Q: Which surface of the target does this minibinder cover?

A: It lies along a strand near the N-terminus of acetyltransferase YpeA from Pseudomonadota, and over a neighbouring helix. All structures and binding effects here are computed estimates that experiments would have to confirm.

Q: The target sequence is: MSVEDETAIVPFEEQFRQDVLALWTKCGLVRAWNDPGKDIDRKLTDRNGRFPVLLVGKRVVGSVMVSYDGHRGSVYYLAVDPEFQGRGFGKQLMEYCETFLLEIGCPKINLFVRSDNEAVLRFYEDLGFSQDAAMPLGKRLIPDD

The 80-residue starting binder is: SKEKKEAKKFIREMYEVFEKYEAISSKSEKFGKRFEKSIDYIIKNYPELKEKAEKALKQYRRSKLIIASSFLELAEEFLK

Computed backbone of the complex, before any changes:
Amino acid sequence: MSVEDETAIVPFEEQFRQDVLALWTKCGLVRAWNDPGKDIDRKLTDRNGRFPVLLVGKRVVGSVMVSYDGHRGSVYYLAVDPEFQGRGFGKQLMEYCETFLLEIGCPKINLFVRSDNEAVLRFYEDLGFSQDAAMPLGKRLIPDD
Amino acid sequence: SKEKKEAKKFIREMYEVFEKYEAISSKSEKFGKRFEKSIDYIIKNYPELKEKAEKALKQYRRSKLIIASSFLELAEEFLK
């Protein structure tokens, strides 16, 4: 079987770093006040999670961060290159996450979507996610730069 | 049997692929038919592997994805 005609999910490696950062920028996931490189560095210390990267041939086309905190699973930085959207890659990345979490005994995934992002809400609803009856609350422990 | 030999051949090929990948997907109809035929053979002939094989088949049908952690567990037992 030829990888050139296939898609593959692999663990993050440093050779992918710049391509992943470029992907996140292209997907609008980078804000002026955050440092996505530090987010990668922090994720690489996470022994309870995974950081899969989706390749089409040798090209980085998608990524997702998944973790389990002993109670729930979480997903961050789900990204698919806009030029490759509509081909099921987001679904494949989420299937990887669900399979990983199920294998380690995680019963539920929580994630956050900005309330004004109807396209992303629709994507997750099509995958079986629904809004919880809960108010999300946050507190900064380390101020943004 | 010929079916058994073909299933073992496919499973060995995929075992080697998963040395580097955590999951793969292919657009090839030939690949898809080989995968499903191999897994169906295991379901039919290896009752002790049936649940693992059905899980792998369900994942594949849902997303066309073959996930290494599920597949390698099945492959190691089948190739014994």

How do they meet?

A: The binder's first strand pairs with the target's through backbone hydrogen bonds to T7 and I9, while its second strand rests on the target helix. Each round edits the incumbent, the best binder so far.

Q: What does K20L do? This lysine in the binder's first helix only grazes target V10.

A: It ranks far worse, and no reliable pose emerges. So slight a contact does not explain the loss.

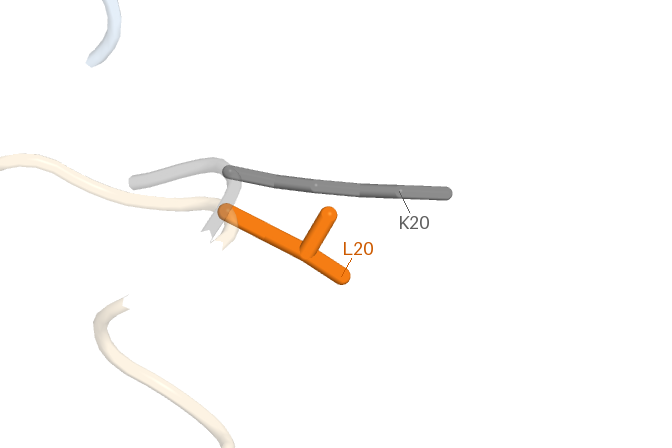
K20L is shown with no target residue near enough to draw; close-ups colour old side chains gray, new ones orange and target residues blue. Only one of the repeated predictions is pictured each time, with dashes for its possible hydrogen bonds; the text follows the consensus of the predictions, so the two can differ.

Q: And E22F? In the first strand, the glutamate lies against target P11 and Y96, hydrogen bonding to the latter.

A: This ranks better and becomes the incumbent. The phenylalanine keeps the backbone pairing and contacts target I9, V10, P11, R50, P52 and Y96. A ring probably suits this largely nonpolar patch better than a charge.

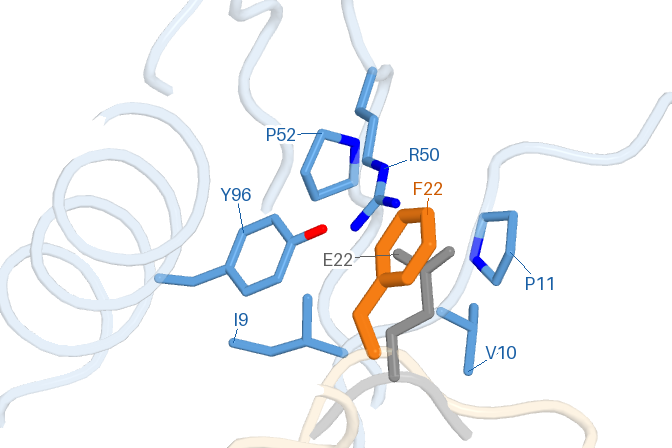
E22F is shown with target I9, V10, P11, R50, P52 and Y96.

Q: What about I24V, S25I and K27R together? In the first strand, I24 touches target A8, while S25 pairs with target T7 and hydrogen bonds to Q92. The binder's loop residue K27 has no stable partner.

A: The modelled interaction gets far stronger, and all three edits carry forward. V24 meets target V3 and E6. I25 keeps the pairing and nestles among target T7, I9, F89 and Q92, while R27 reaches target E6 and T7. Burying isoleucine plausibly helps, but this round cannot apportion credit.

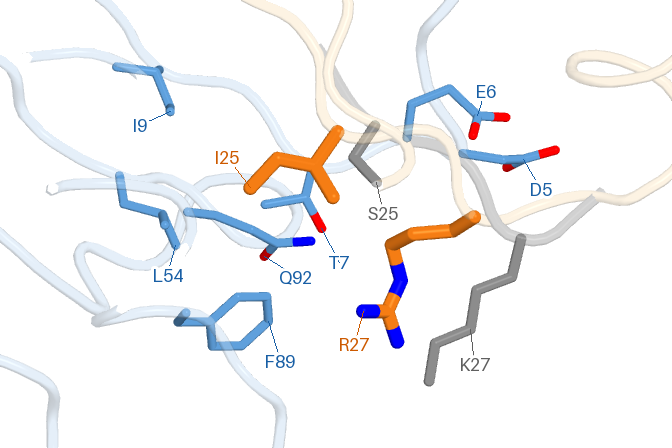
S25I and K27R are shown with target E6, T7, I9, F89 and Q92.

Q: How do V24S, F31S and L65F fare? V24 and second-helix F31 both touch target V3 and E6; second-strand L65 touches target E95.

A: They rank far lower, leaving the binder's placement uncertain. The serines may strip nonpolar cover from target V3, though the bulkier F65 could also contribute.

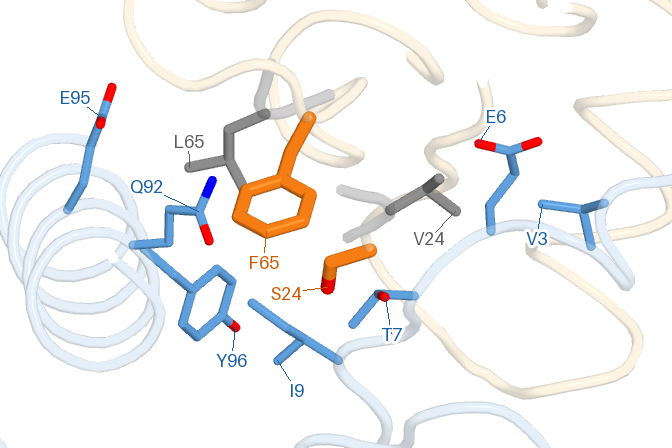
L65F and V24S are overlaid on the earlier pose, with target V3, E6, Q92, E95 and Y96.

Q: Loop residue Y21 rests on target V3, A8 and V10. What follows from Y21L?

A: The edit is predicted to be very damaging. The pose shifts and the leucine finds no lasting contact, suggesting that it cannot span the surface tyrosine covers.

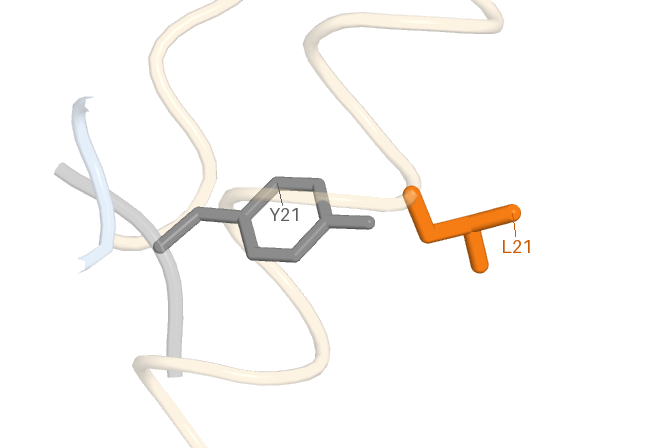
Y21L is shown with the old binder laid onto the new pose and no target residue near enough to draw.

Q: What of I25N, where the isoleucine sits among target T7, I9, F89 and Q92?

A: It ranks far worse. Asparagine preserves the strand pairing and touches Q92, but loses I9 and F89. Those hydrophobic target residues probably need a nonpolar partner.

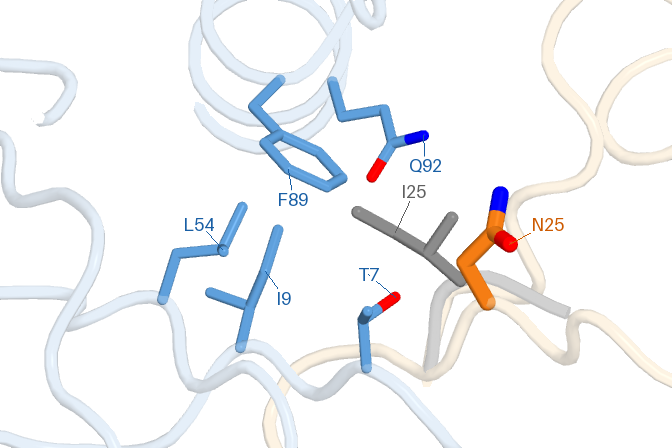
I25N is shown with target T7, I9, L54, F89 and Q92.

Q: Suppose F22I, I25V and L65F come together. F22 covers the patch around target P11 and Y96, I25 reaches target I9 and F89, and L65 meets target E95.

A: The variant ranks far lower and has no dependable pose. Shrinking two central side chains may leave gaps, but no edit can be blamed individually.

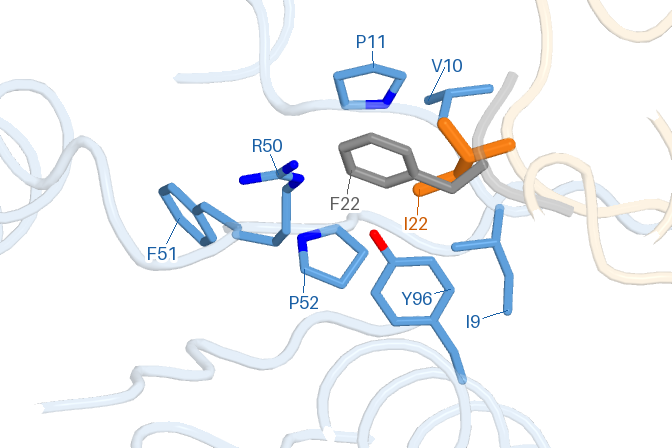
F22I is shown with target I9, P11, R50, P52 and Y96.

Q: V24I restores the starting residue where valine touches target V3 and E6. Does that matter?

A: The modelled interaction gets weaker. Isoleucine keeps E6 but loses V3, so the smaller valine appears to fit better and probably contributes to the earlier combined gain.

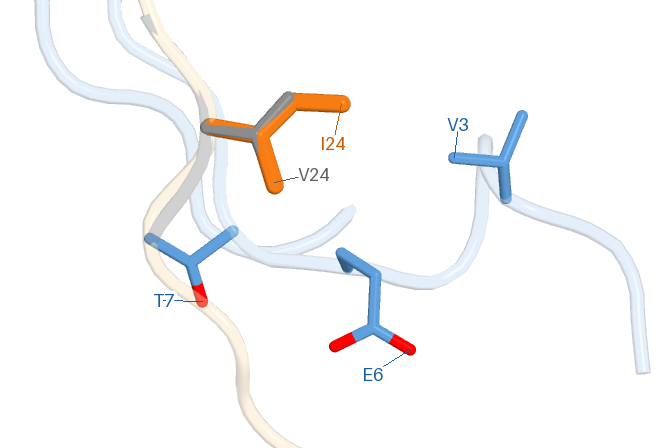
V24I is shown with target V3, E6 and T7.

Q: Y21F removes the hydroxyl from the ring lying on target V3, A8 and V10. What happens?

A: It ranks far worse, with no trustworthy placement. The hydroxyl seems important, yet it has no modelled hydrogen bond to the target, so the contacts leave the reason open.

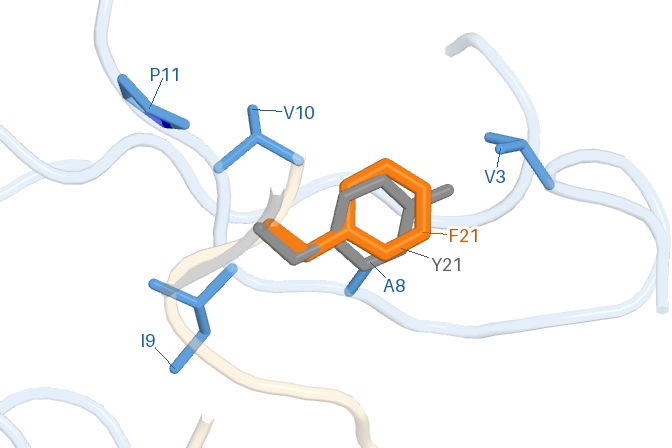
Y21F is shown with target V3, A8, I9, V10 and P11.

Q: And I67M, in the second strand, where isoleucine leans on target Y96 and T99?

A: It is predicted to be tolerated, ranking about the same, so the incumbent stays. Methionine keeps both partners and adds target F100, but contacts elsewhere lapse, including binder I25 with target F89. The changes may cancel.

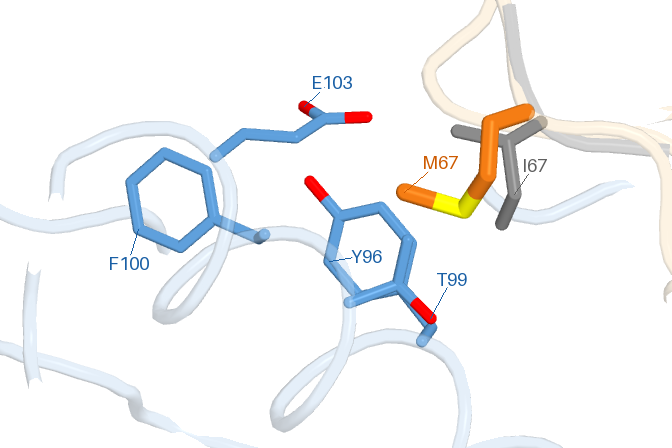
I67M is shown with target Y96, T99, F100 and E103.

Q: How does F31G turn out, given that this helix residue lies against target V3 and E6?

A: It ranks lower. Glycine merely brushes target M1. Losing the ring probably uncovers V3, and glycine may also loosen the helix.

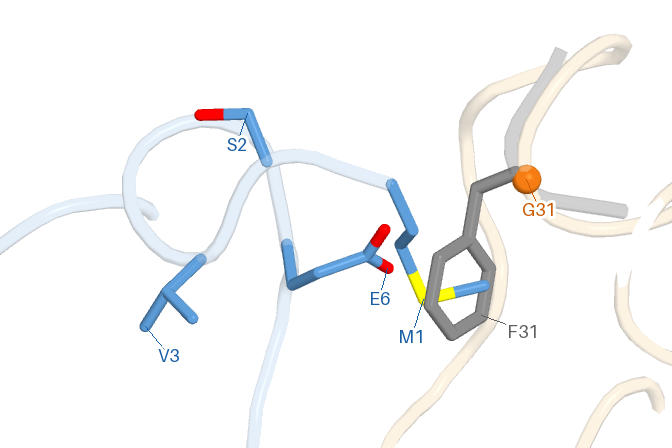
F31G is shown with target M1, S2, V3 and E6.

Q: What does V24H do at the strand position touching target V3 and E6?

A: The modelled interaction gets much weaker. Histidine only skims target E6 and T7, and binder M14 and V17 lose target V3. A larger, more polar side chain seems to disrupt this cluster.

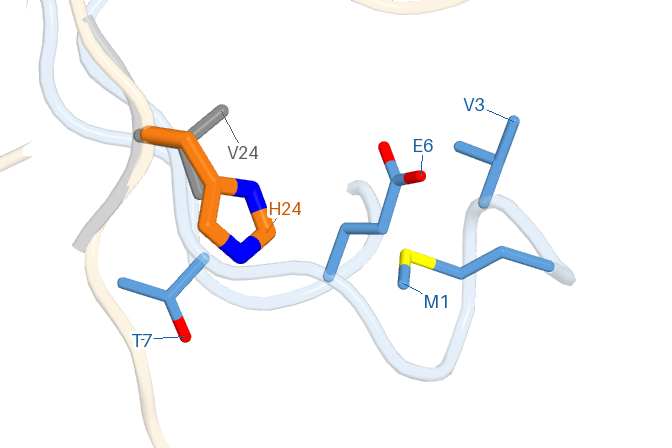
V24H is shown with target M1, V3, E6 and T7.

Q: What about I25Q, replacing the isoleucine that contacts target T7, I9, F89 and Q92?

A: This is predicted to be highly damaging. Glutamine hydrogen bonds to T7 but, like asparagine, gives up I9 and F89. The polar bond apparently cannot replace that packing.

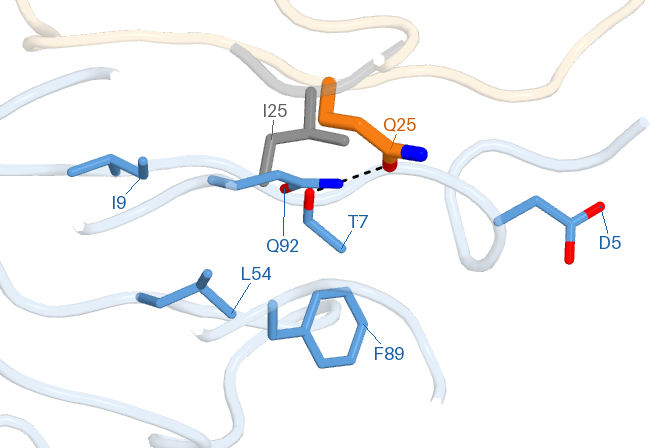
I25Q is shown with target T7, I9, L54, F89 and Q92.

Q: Consider V17L, F22I and I25L. First-helix V17 touches target V3, while F22 and I25 share target I9 and reach Y96 and F89 respectively.

A: Together they rank far worse, and no convincing pose results. All remain hydrophobic, so shape probably matters too, though their effects cannot be separated.

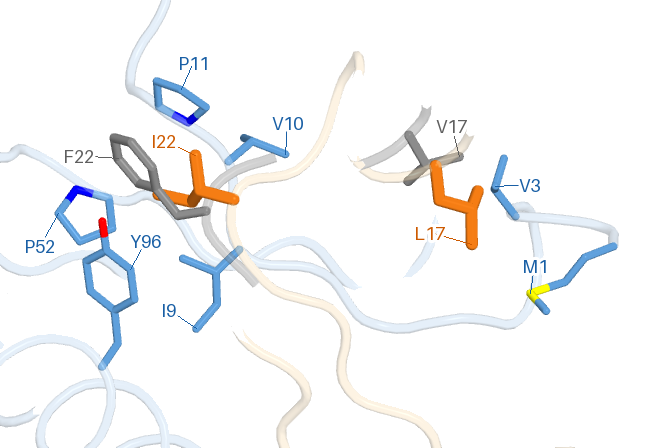
F22I and V17L are shown with target V3, I9, P11, P52 and Y96.

Q: And R27Q? The loop arginine touches target E6 and T7, makes a backbone hydrogen bond with E6, and sits near target R87.

A: It ranks higher and becomes the incumbent. Glutamine retains the E6 and T7 contacts and adds a hydrogen bond to T7. That bond and relief of repulsion from R87 may both help.

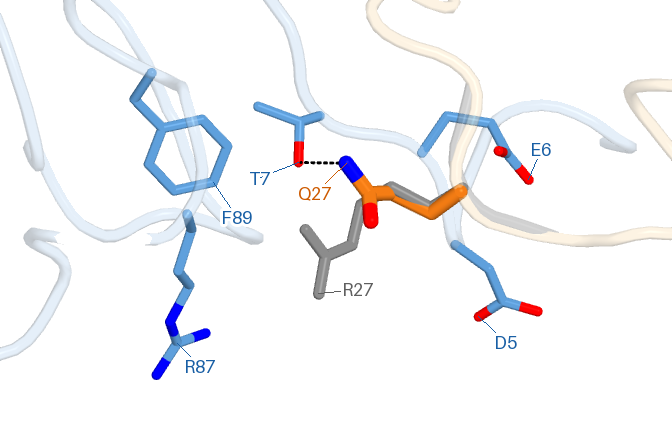
R27Q is shown with target D5, E6, T7, R87 and F89.

Q: F22Y adds a hydroxyl to the ring among target I9, V10, P11, R50, P52 and Y96. What is the effect?

A: It ranks worse. Tyrosine has the same partners, so contacts do not explain the drop; partly burying a hydroxyl may carry a cost.

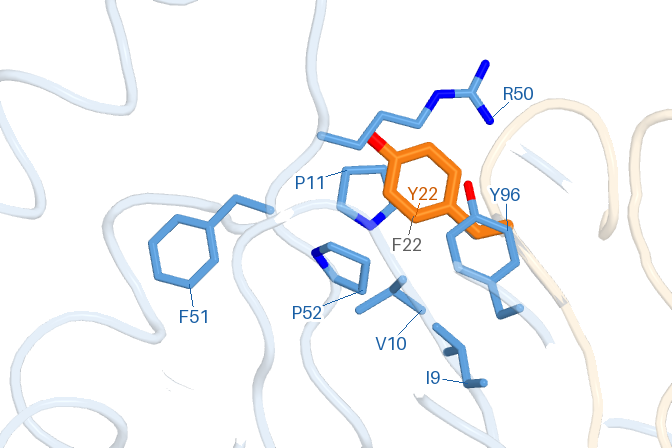
F22Y is shown with target I9, P11, R50, P52 and Y96.

Q: How about K20Y, Y21L and I25Y? Here K20 grazes target P11, Y21 covers target A8 and V10, and I25 meets target T7, I9, F89 and Q92.

A: The combination ranks far lower, without a settled pose. Y21L is predicted to be damaging alone and might suffice, although either new tyrosine could add to the loss.

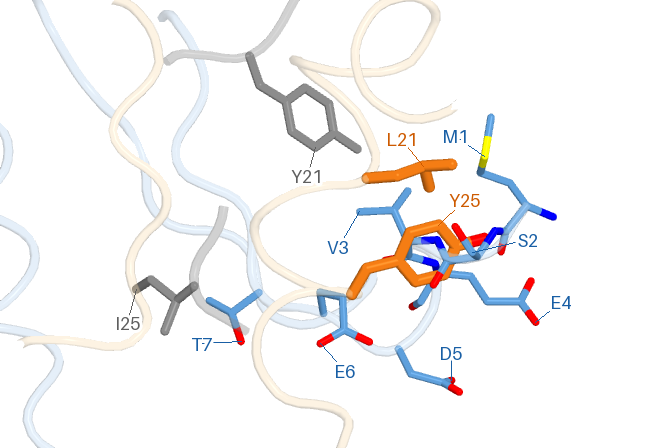
I25Y and Y21L are overlaid on the earlier pose, with target M1 through T7.

Q: Which design is best overall?

A: The one carrying E22F, I24V, S25I and K27Q, which ranks far better than the start and has a confidently predicted interface.

Its sequence is: SKEKKEAKKFIREMYEVFEKYFAVISQSEKFGKRFEKSIDYIIKNYPELKEKAEKALKQYRRSKLIIASSFLELAEEFLK

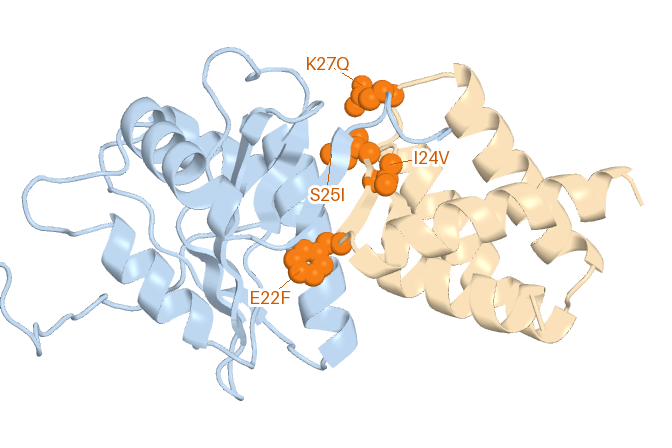
The final complex shows the target in pale blue, the binder in pale orange and side chains differing from the start as orange spheres.

Q: What does this target want from a binder?

A: The predictions favor a strand paired with target T7 and I9 and lined with closely fitting nonpolar side chains. That means phenylalanine at binder position 22 for the patch around target P11 and Y96, compact valine at 24 beside target V3, and isoleucine at 25 against target I9 and F89. Around this strand, they favor keeping binder K20, Y21 and F31, with neutral glutamine at 27 near target R87. Binder position 67 accepts isoleucine or methionine against the target helix.

They disfavor polar amides at 25, larger residues at 24, glycine at 31, leucine at 20 or 21, and arginine at 27 compared with glutamine. Even similar rings are not interchangeable in these models: position 21 prefers tyrosine, while 22 prefers phenylalanine.